Biochemist: The target is a Roadblock/LC7 family protein from the TACK group: MSVTQNVNENEEKLLNMILGEIPSSRVAIICDHEGNILWNSIRDNTTSYLTVDETKESLKRSIESWEKRDVLSEKIGKGKYAIVAYDKIKRITVPLPNNHLLFVSLEGEEFGNIQNIMTIVNWVEENMPL

The starting binder is a nanobody, numbered sequentially along its chain: EVQLQESGGGLVQAGGSLRLSCAASGSDISSSIVGWYRQAPGKQREVVAVIFFRGFIDYVDSVKGRFTISRDNAKNTVYLQMNSLKPEDTAVYYCNVQPYSDPGGEEWGKGTLVTVSS

Predicted starting complex, target first:
């Protein structure tokens, strides 16, 4: 594991809370604004559908998309999350206050997991500053 | 509206134990984030232990292995078992309940003082 910047243990706790609290969560990742993976957690007995290189490319695309979304924030408010749903998984990204990006891969069709993720993120931001 | 009733604080010698209780009424804690926080004189309030609504538990590092948070959904009550107490644990301890569906419905207890003498 390459440590390229200051380690924030509250980000690791955030990932552990997401995987521990949300049974349908498969993979949780935090990356910096350049797409470098800082933290990742994978549910036991879960095989990743994507390679490391595919995952990094996807994170970079998400960062670029969020940069474009932020242009609209003055008119429609701060972006909260984005979801891309595939037949097998949903991929959710959440901008974090420290200019990092949270990524979560979910199974199933249940939409309540988005609210659960955001509840956990908001709780961590309030109680364990990132 | 959630109402919280705390009990169990007091004076204890270092190495001793206390059990804090927080009885909630007005809403079901099984669908809430519940936790214990503490505030020592001159310091900011910090989270000590938390249970998320599906049962994930976490602790601040300084109390791991010594404190245990639990809840009894049937009694709508949250507990903090505090073992191997240290003078550094001296603080006012607060119970907090944050409903999952209404984060603005967060409620705090009034606090209970725990004093650990050397």
């Amino acid at each position: 594991m390459s440590v390229t910047q200051n380690v924030n243990e509250n980000e690791e706790k955030l990932l552990n809370m997401i995987l521990g609290e949300i049974p349908s969560s498969r993979v949780a990742i935090i990356c910096d604004h350049e797409g470098n993976i800082l933290w990742n957690s994978i549910r036991d007995n879960t095989t990743s559908y994507l390679t490391v290189d595919e995952t990094k490319e996807s994170l970079k695309r998400s960062i670029e998309s969020w940069e474009k979304r932020d242009v609209l924030s003055e008119k429609i408010g701060k972006g909260k999350y984005a979801i891309v749903a595939y037949d097998k998984i949903k991929r959710i990204t959440v901008p974090l206050p420290n200019n990092h990006l949270l990524f979560v891969s979910l199974e199933g069709e249940e939409f309540g997991n988005i609210q659960n993720i955001m509840t956990i993120v908001n709780w961590v931001e309030e109680n364990m500053p990132l | 509206e959630v109402q919280l009733q705390e009990s169990g604080g007091g004076l204890v010698q270092a190495g001793g134990s206390l059990r804090l209780s927080c009885a909630a009424s007005g809403s079901d804690i099984s669908s809430s984030i519940v936790g214990w926080y503490r505030q020592a004189p001159g310091k900011q309030r910090e989270v000590v232990a938390v249970i998320f609504f599906r049962g994930f538990i976490d602790y601040v590092d300084s109390v791991k292995g010594r404190f245990t948070i639990s809840r009894d959904n049937a009694k709508n009550t949250v507990y903090l078992q505090m073992n191997s107490l240290k003078p550094e644990d001296t603080a006012v301890y607060y119970c907090n309940v944050q409903p999952y569906s209404d984060p603005g419905g967060e409620e705090w207890g009034k606090g209970t003082l725990v004093t650990v003498s050397s």

Where do they meet?

Structural biologist: At a mostly helical site, including target K13, M17, E21 and a stretch from Q115 to N127. The binder's I33, V47, V50 and F52 gather around target W123, CDR2 also reaches target K13 and E21, and CDR3's Y100 lies against target N116 and T119. All structures and outcomes here are computed rather than measured, so real binding may differ.

Biochemist: With that as our template, do F to Y at position 53 and R to W at position 54 reduce affinity?

Structural biologist: Yes, predicted affinity drops sharply. In the template, both CDR2 residues hydrogen-bond to target E21 through the backbone, while F53 touches target N116 and R54 target P23. The variant cannot be placed reliably. Extra bulk may crowd this turn, but neither substitution can be blamed individually. The template stays.

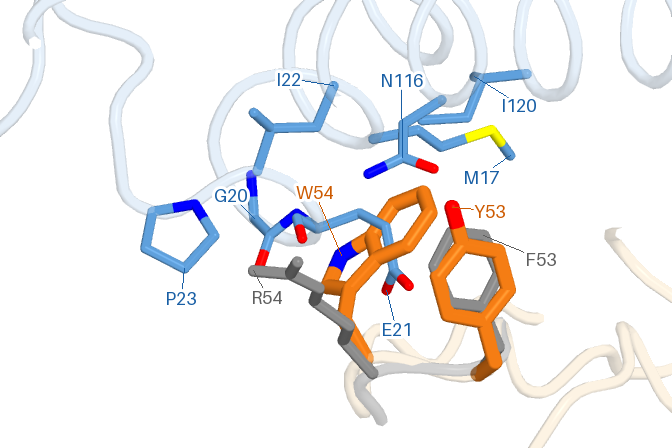
F to Y at position 53 and R to W at position 54 are overlaid on the earlier pose near target E21, P23 and N116, with old side chains gray, new ones orange and target residues blue. Dashes in these pictures mark polar contacts in a single prediction; the description keeps to bonds found in a majority of the models.

Biochemist: Do Q to L at position 98 and Y to L at position 100 weaken or strengthen the association?

Structural biologist: They strengthen it in the prediction, and both enter the template. In CDR3, Q98 only grazed target W123, whereas L98 rests against it and target T119. L100 gives up tyrosine's contact with target Q115 and hydrogen bond to target N116, but reaches target I120 and forms a backbone hydrogen bond with target T119. Leucines plausibly suit this largely nonpolar patch.

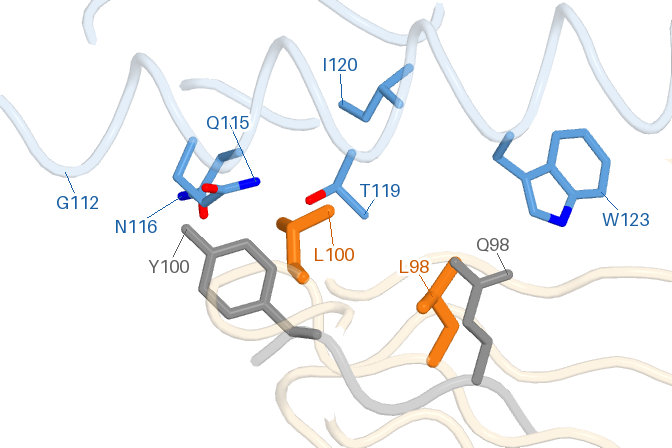
Q to L at position 98 and Y to L at position 100 are shown with target N116, T119, I120 and W123.

Biochemist: Is binding diminished with D to E at position 58 and L to I at position 98?

Structural biologist: Yes, predicted binding is diminished, so neither is kept. In CDR2, E58 preserves the salt bridge to target K13 and adds contact with target M17. I98, however, loses target T119 and scarcely reaches target W123. Isoleucine's branching near the backbone may fit poorly, though the paired change leaves that uncertain.

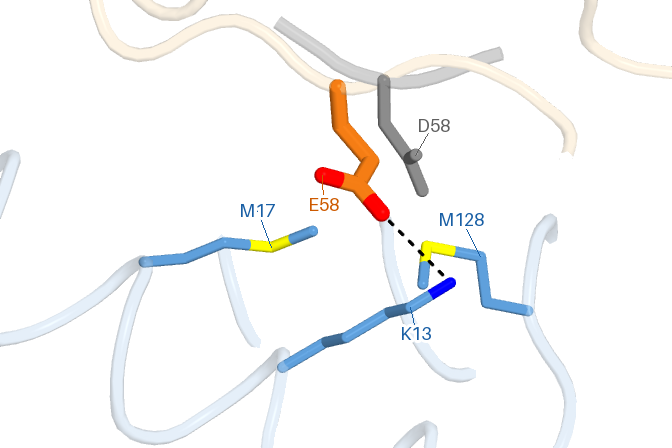
D to E at position 58 is shown with target K13, M17 and M128.

Biochemist: Tell me plainly whether P to G at position 103 helps or harms.

Structural biologist: It harms predicted binding and is dropped. This CDR3 proline leans on target Q115. Glycine makes no lasting contact, and binder L100 also loses target I120, so proline's rigidity may help position the loop.

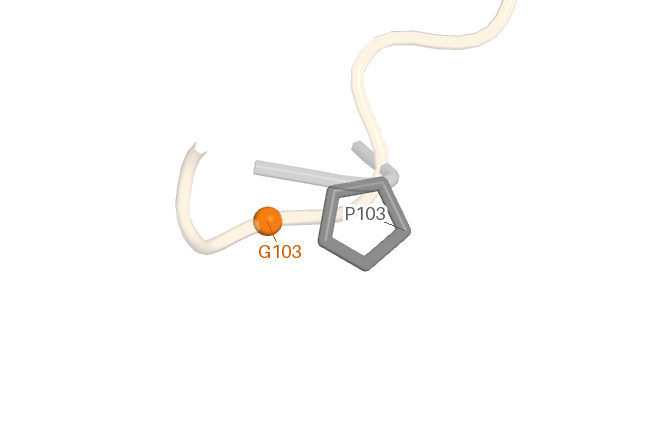
P to G at position 103 is shown with the old binder overlaid on the new pose.

Biochemist: Would you expect F to G at position 53 to destabilise the complex?

Structural biologist: No, it is likely stabilised greatly, and G53 joins the template. By now F53 offers only a backbone hydrogen bond to target E21, which glycine retains. Binder S101 gains a backbone hydrogen bond to target N116, while binder G55 and F56 lose theirs to target E21. That hardly explains so large a gain; perhaps glycine relieves crowding or strain.

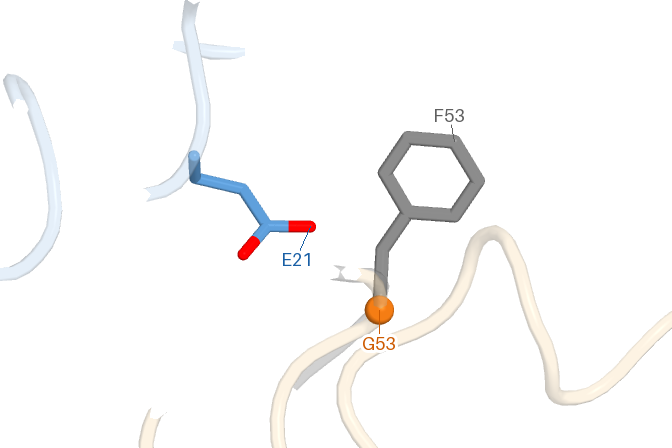
F to G at position 53 is shown beside target E21.

Biochemist: Briefly, what is the expected effect of F to E at position 52?

Structural biologist: It is expected to diminish binding, so F52 stays. This CDR2 ring spans target M17, E21, I120 and W123. Glutamate loses the last two and brings a negative charge near target E21, probably adding repulsion to lost hydrophobic contact.

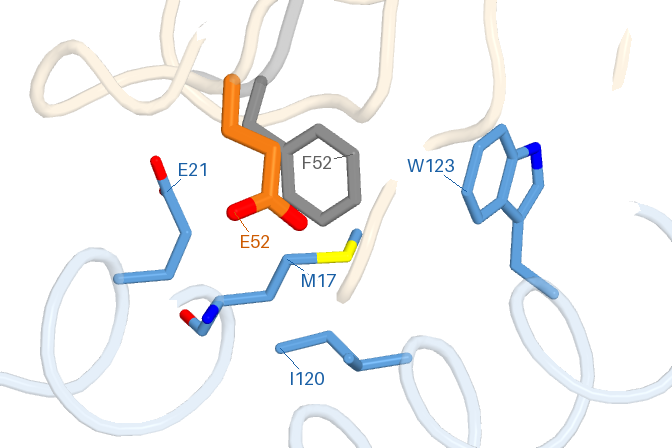
F to E at position 52 is shown with target M17, E21, I120 and W123.

Biochemist: Do S to Y at position 32 and V to L at position 34 reduce affinity?

Structural biologist: No, predicted affinity seems steady. Neither CDR1 position engages the target consistently, before or after. Binder F52 loses target W123 and binder S101 its hydrogen bond, apparently at little cost. The template is unchanged.

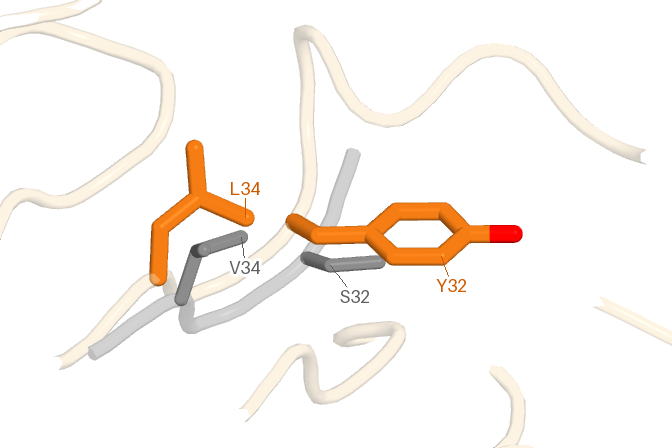
S to Y at position 32 and V to L at position 34 are shown, with no target residue close enough to draw.

Biochemist: Does V to L at position 34 alone weaken or strengthen the association?

Structural biologist: It does neither in the prediction. Both side chains stay off the interface, so the extra carbon presumably has nothing to offer. V34 remains.

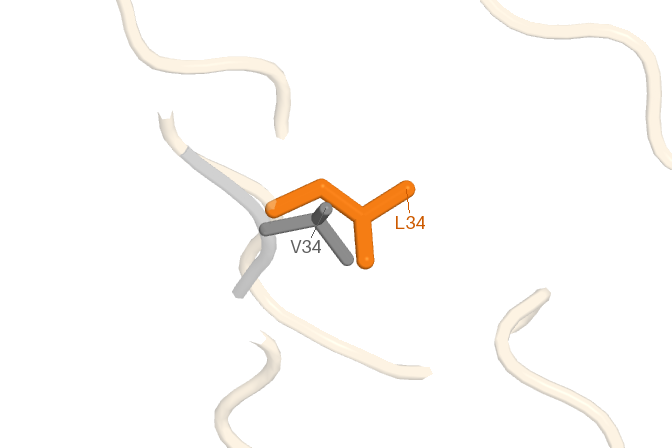
V to L at position 34 is shown, with no target residue nearby.

Biochemist: Is binding diminished with L back to Q at position 98?

Structural biologist: Yes, it is predicted to diminish. Glutamine retains target T119 but loses target W123. This isolates leucine's contribution and suggests that nonpolar contact with the tryptophan matters. L98 stays.

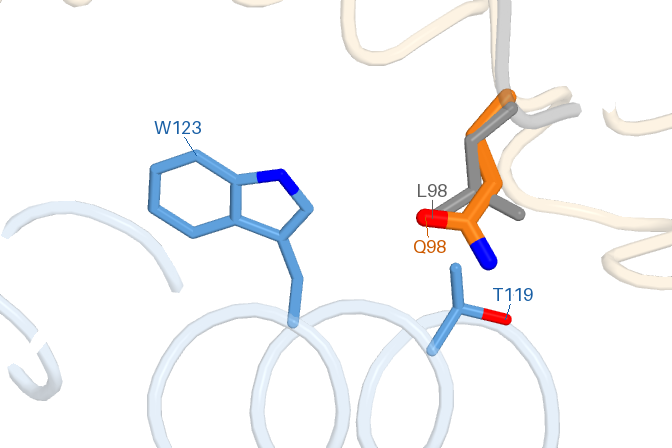
L to Q at position 98 is shown with target T119 and W123.

Biochemist: Do I to V at position 33 and L to F at position 98 help or harm?

Structural biologist: They harm predicted binding severely, and both are discarded. In CDR1, I33 touches target I120 and W123; the shorter valine reaches only the latter. F98 keeps leucine's partners, but binder F52 loses target I120, binder L100 loses target N116, and binder Y37 shifts its hydrogen bond from target W123 to N127. Either substitution could be upsetting a snug cluster.

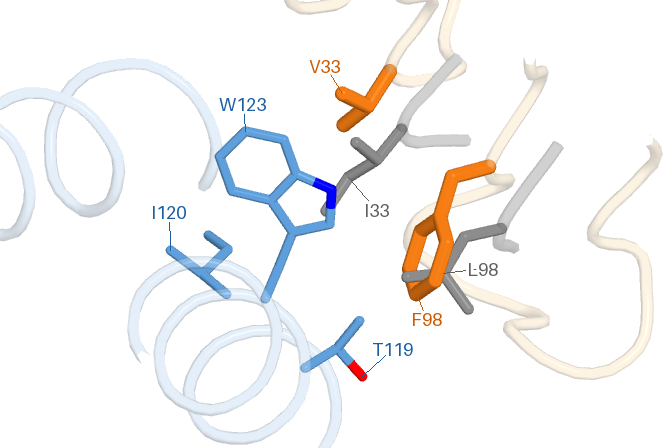
I to V at position 33 and L to F at position 98 are shown with target T119, I120 and W123.

Biochemist: Would S to Y at position 32 alone destabilise the complex?

Structural biologist: No, stability likely stays the same. Tyrosine finds no steady partner, just like serine, and binder F52 again slips off target W123 without evident penalty. S32 remains.

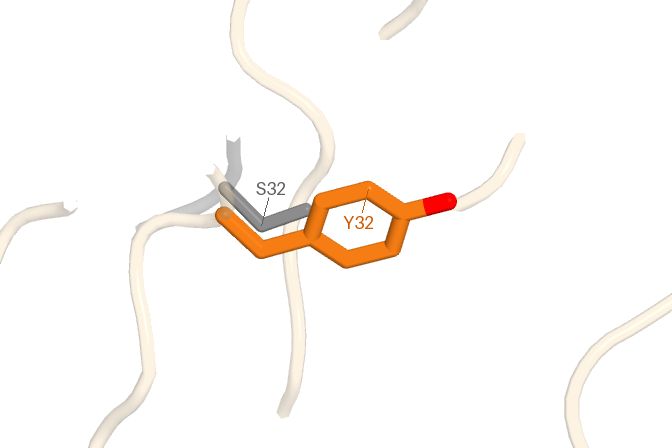
S to Y at position 32 is shown, with no target residue nearby.

Biochemist: In short, what should E to Q at position 106 do?

Structural biologist: It is expected to have essentially no effect, and is not adopted. Neither residue at this CDR3 position holds a target contact, so the charge seems unimportant, though binder F52 loses target W123 here too.

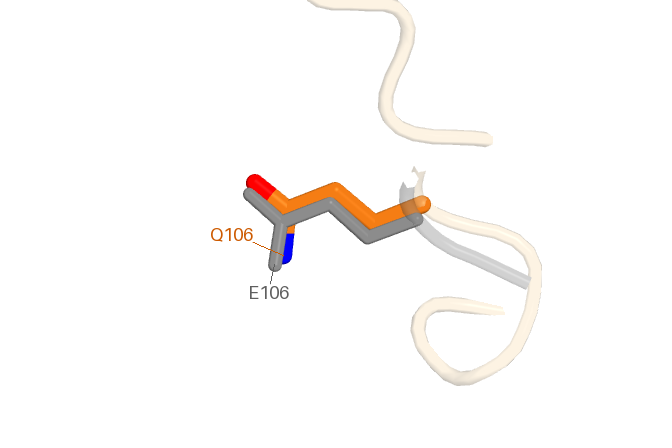
E to Q at position 106 is shown, with no target residue in range.

Biochemist: Do G back to F at position 53 and R to N at position 54 reduce affinity?

Structural biologist: Yes, predicted affinity falls steeply, so the template stands. F53 touches target E21 but lacks glycine's backbone hydrogen bond. N54 keeps its contacts with target E21 and hydrogen-bonds to target G20's backbone, but loses target P23. The result fits the earlier preference for glycine, although losing arginine's charge near the glutamate could contribute.

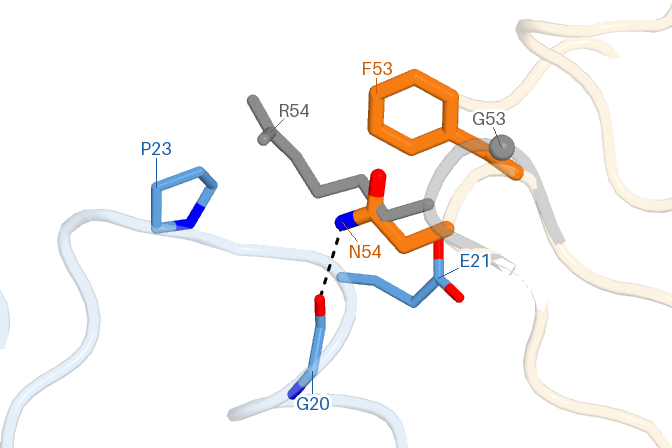
G to F at position 53 and R to N at position 54 are shown with target G20, E21 and P23.

Biochemist: Do I to Y at position 33 and D to Y at position 58 weaken or strengthen the association?

Structural biologist: They weaken it greatly in the prediction, leaving no dependable pose, and neither is kept. Tyrosine may be too large for I33's place against target I120 and W123, and it cannot reproduce D58's salt bridge to target K13. I cannot separate those effects.

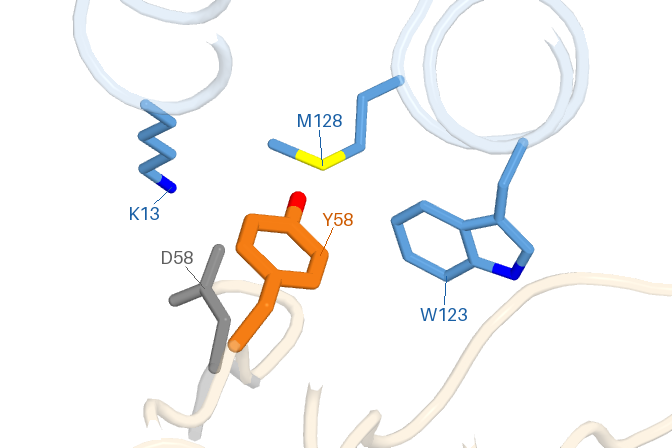
D to Y at position 58 is overlaid on the earlier pose with target K13, W123 and M128.

Biochemist: Is binding diminished with I to T at position 33?

Structural biologist: Yes, predicted binding is heavily diminished. The smaller, polar threonine holds neither target I120 nor W123, and binder F52 also loses target I120. Isoleucine appears to anchor the hydrophobic cluster, and it stays.

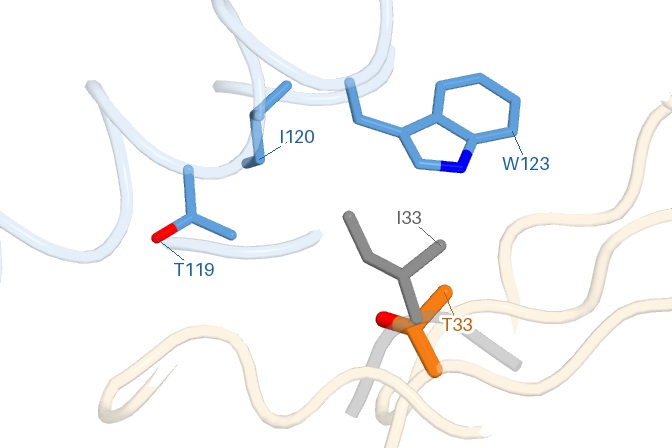
I to T at position 33 is shown with target T119, I120 and W123.

Biochemist: Does L back to Y at position 100 help or harm?

Structural biologist: It harms predicted binding, so L100 remains. Tyrosine keeps leucine's contacts with target E21, N116, T119 and I120, even adding a hydrogen bond to E21, but binder S101 loses its bond to target N116. Perhaps the ring nudges the loop aside; an added hydrogen bond guarantees nothing.

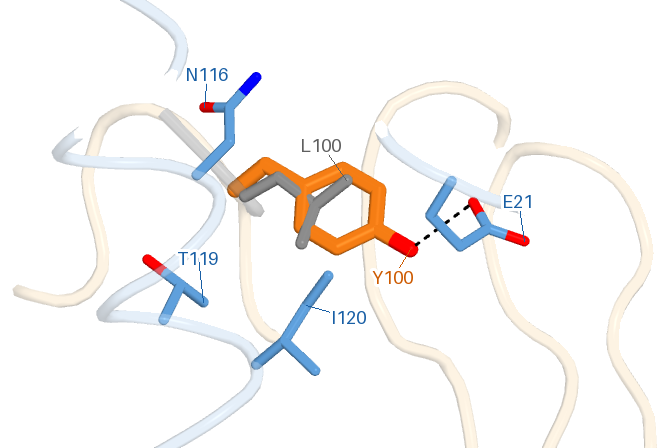
L to Y at position 100 is shown with target E21, N116, T119 and I120.

Biochemist: Would you expect S to G at position 31 to destabilise the complex?

Structural biologist: No, stability is likely unchanged. This CDR1 position has no consistent target contact either way, and binder F56's new touch on target K13 brings no evident benefit. S31 stays.

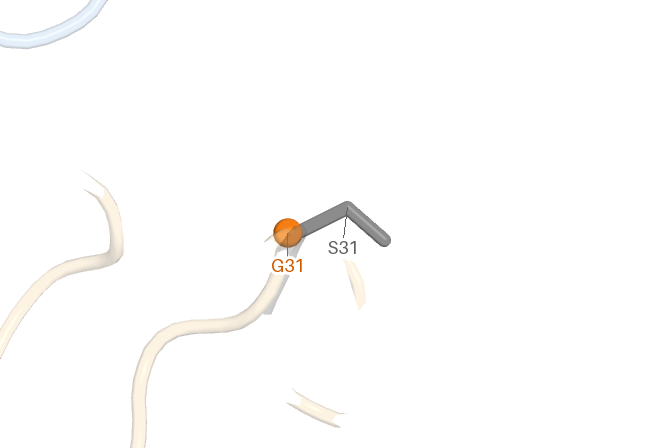
S to G at position 31 is shown, with no target residue nearby.

Biochemist: Which design is best overall?

Structural biologist: The one carrying G53, L98 and L100, with a confidently modelled interface and far better predicted binding than the start: EVQLQESGGGLVQAGGSLRLSCAASGSDISSSIVGWYRQAPGKQREVVAVIFGRGFIDYVDSVKGRFTISRDNAKNTVYLQMNSLKPEDTAVYYCNVLPLSDPGGEEWGKGTLVTVSS

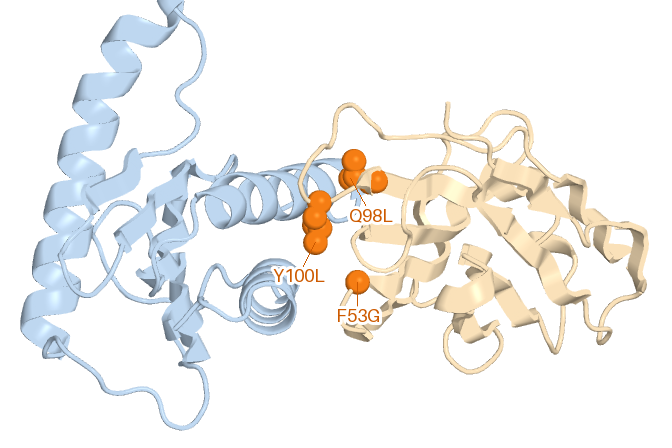
The final complex shows the target in pale blue and the binder in pale orange, with side chains that differ from the start as orange spheres.

Biochemist: So what does this target want?

Structural biologist: The predictions favor close hydrophobic contact around target T119, I120 and W123, supplied by binder I33, F52, L98 and L100, with framework Y37, V47 and V50 alongside. They favor glycine at binder position 53 beside target E21, and proline at binder position 103 against target Q115. Binder R54 on target E21 and P23, and D58 paired with target K13, look worth keeping, though neither is varied alone. On the binder, the predictions argue against polar replacements at 33 or 98, negative charge at 52 and aromatic bulk at 53 or 100, while the substitutions at 31, 32, 34 and 106 offer little.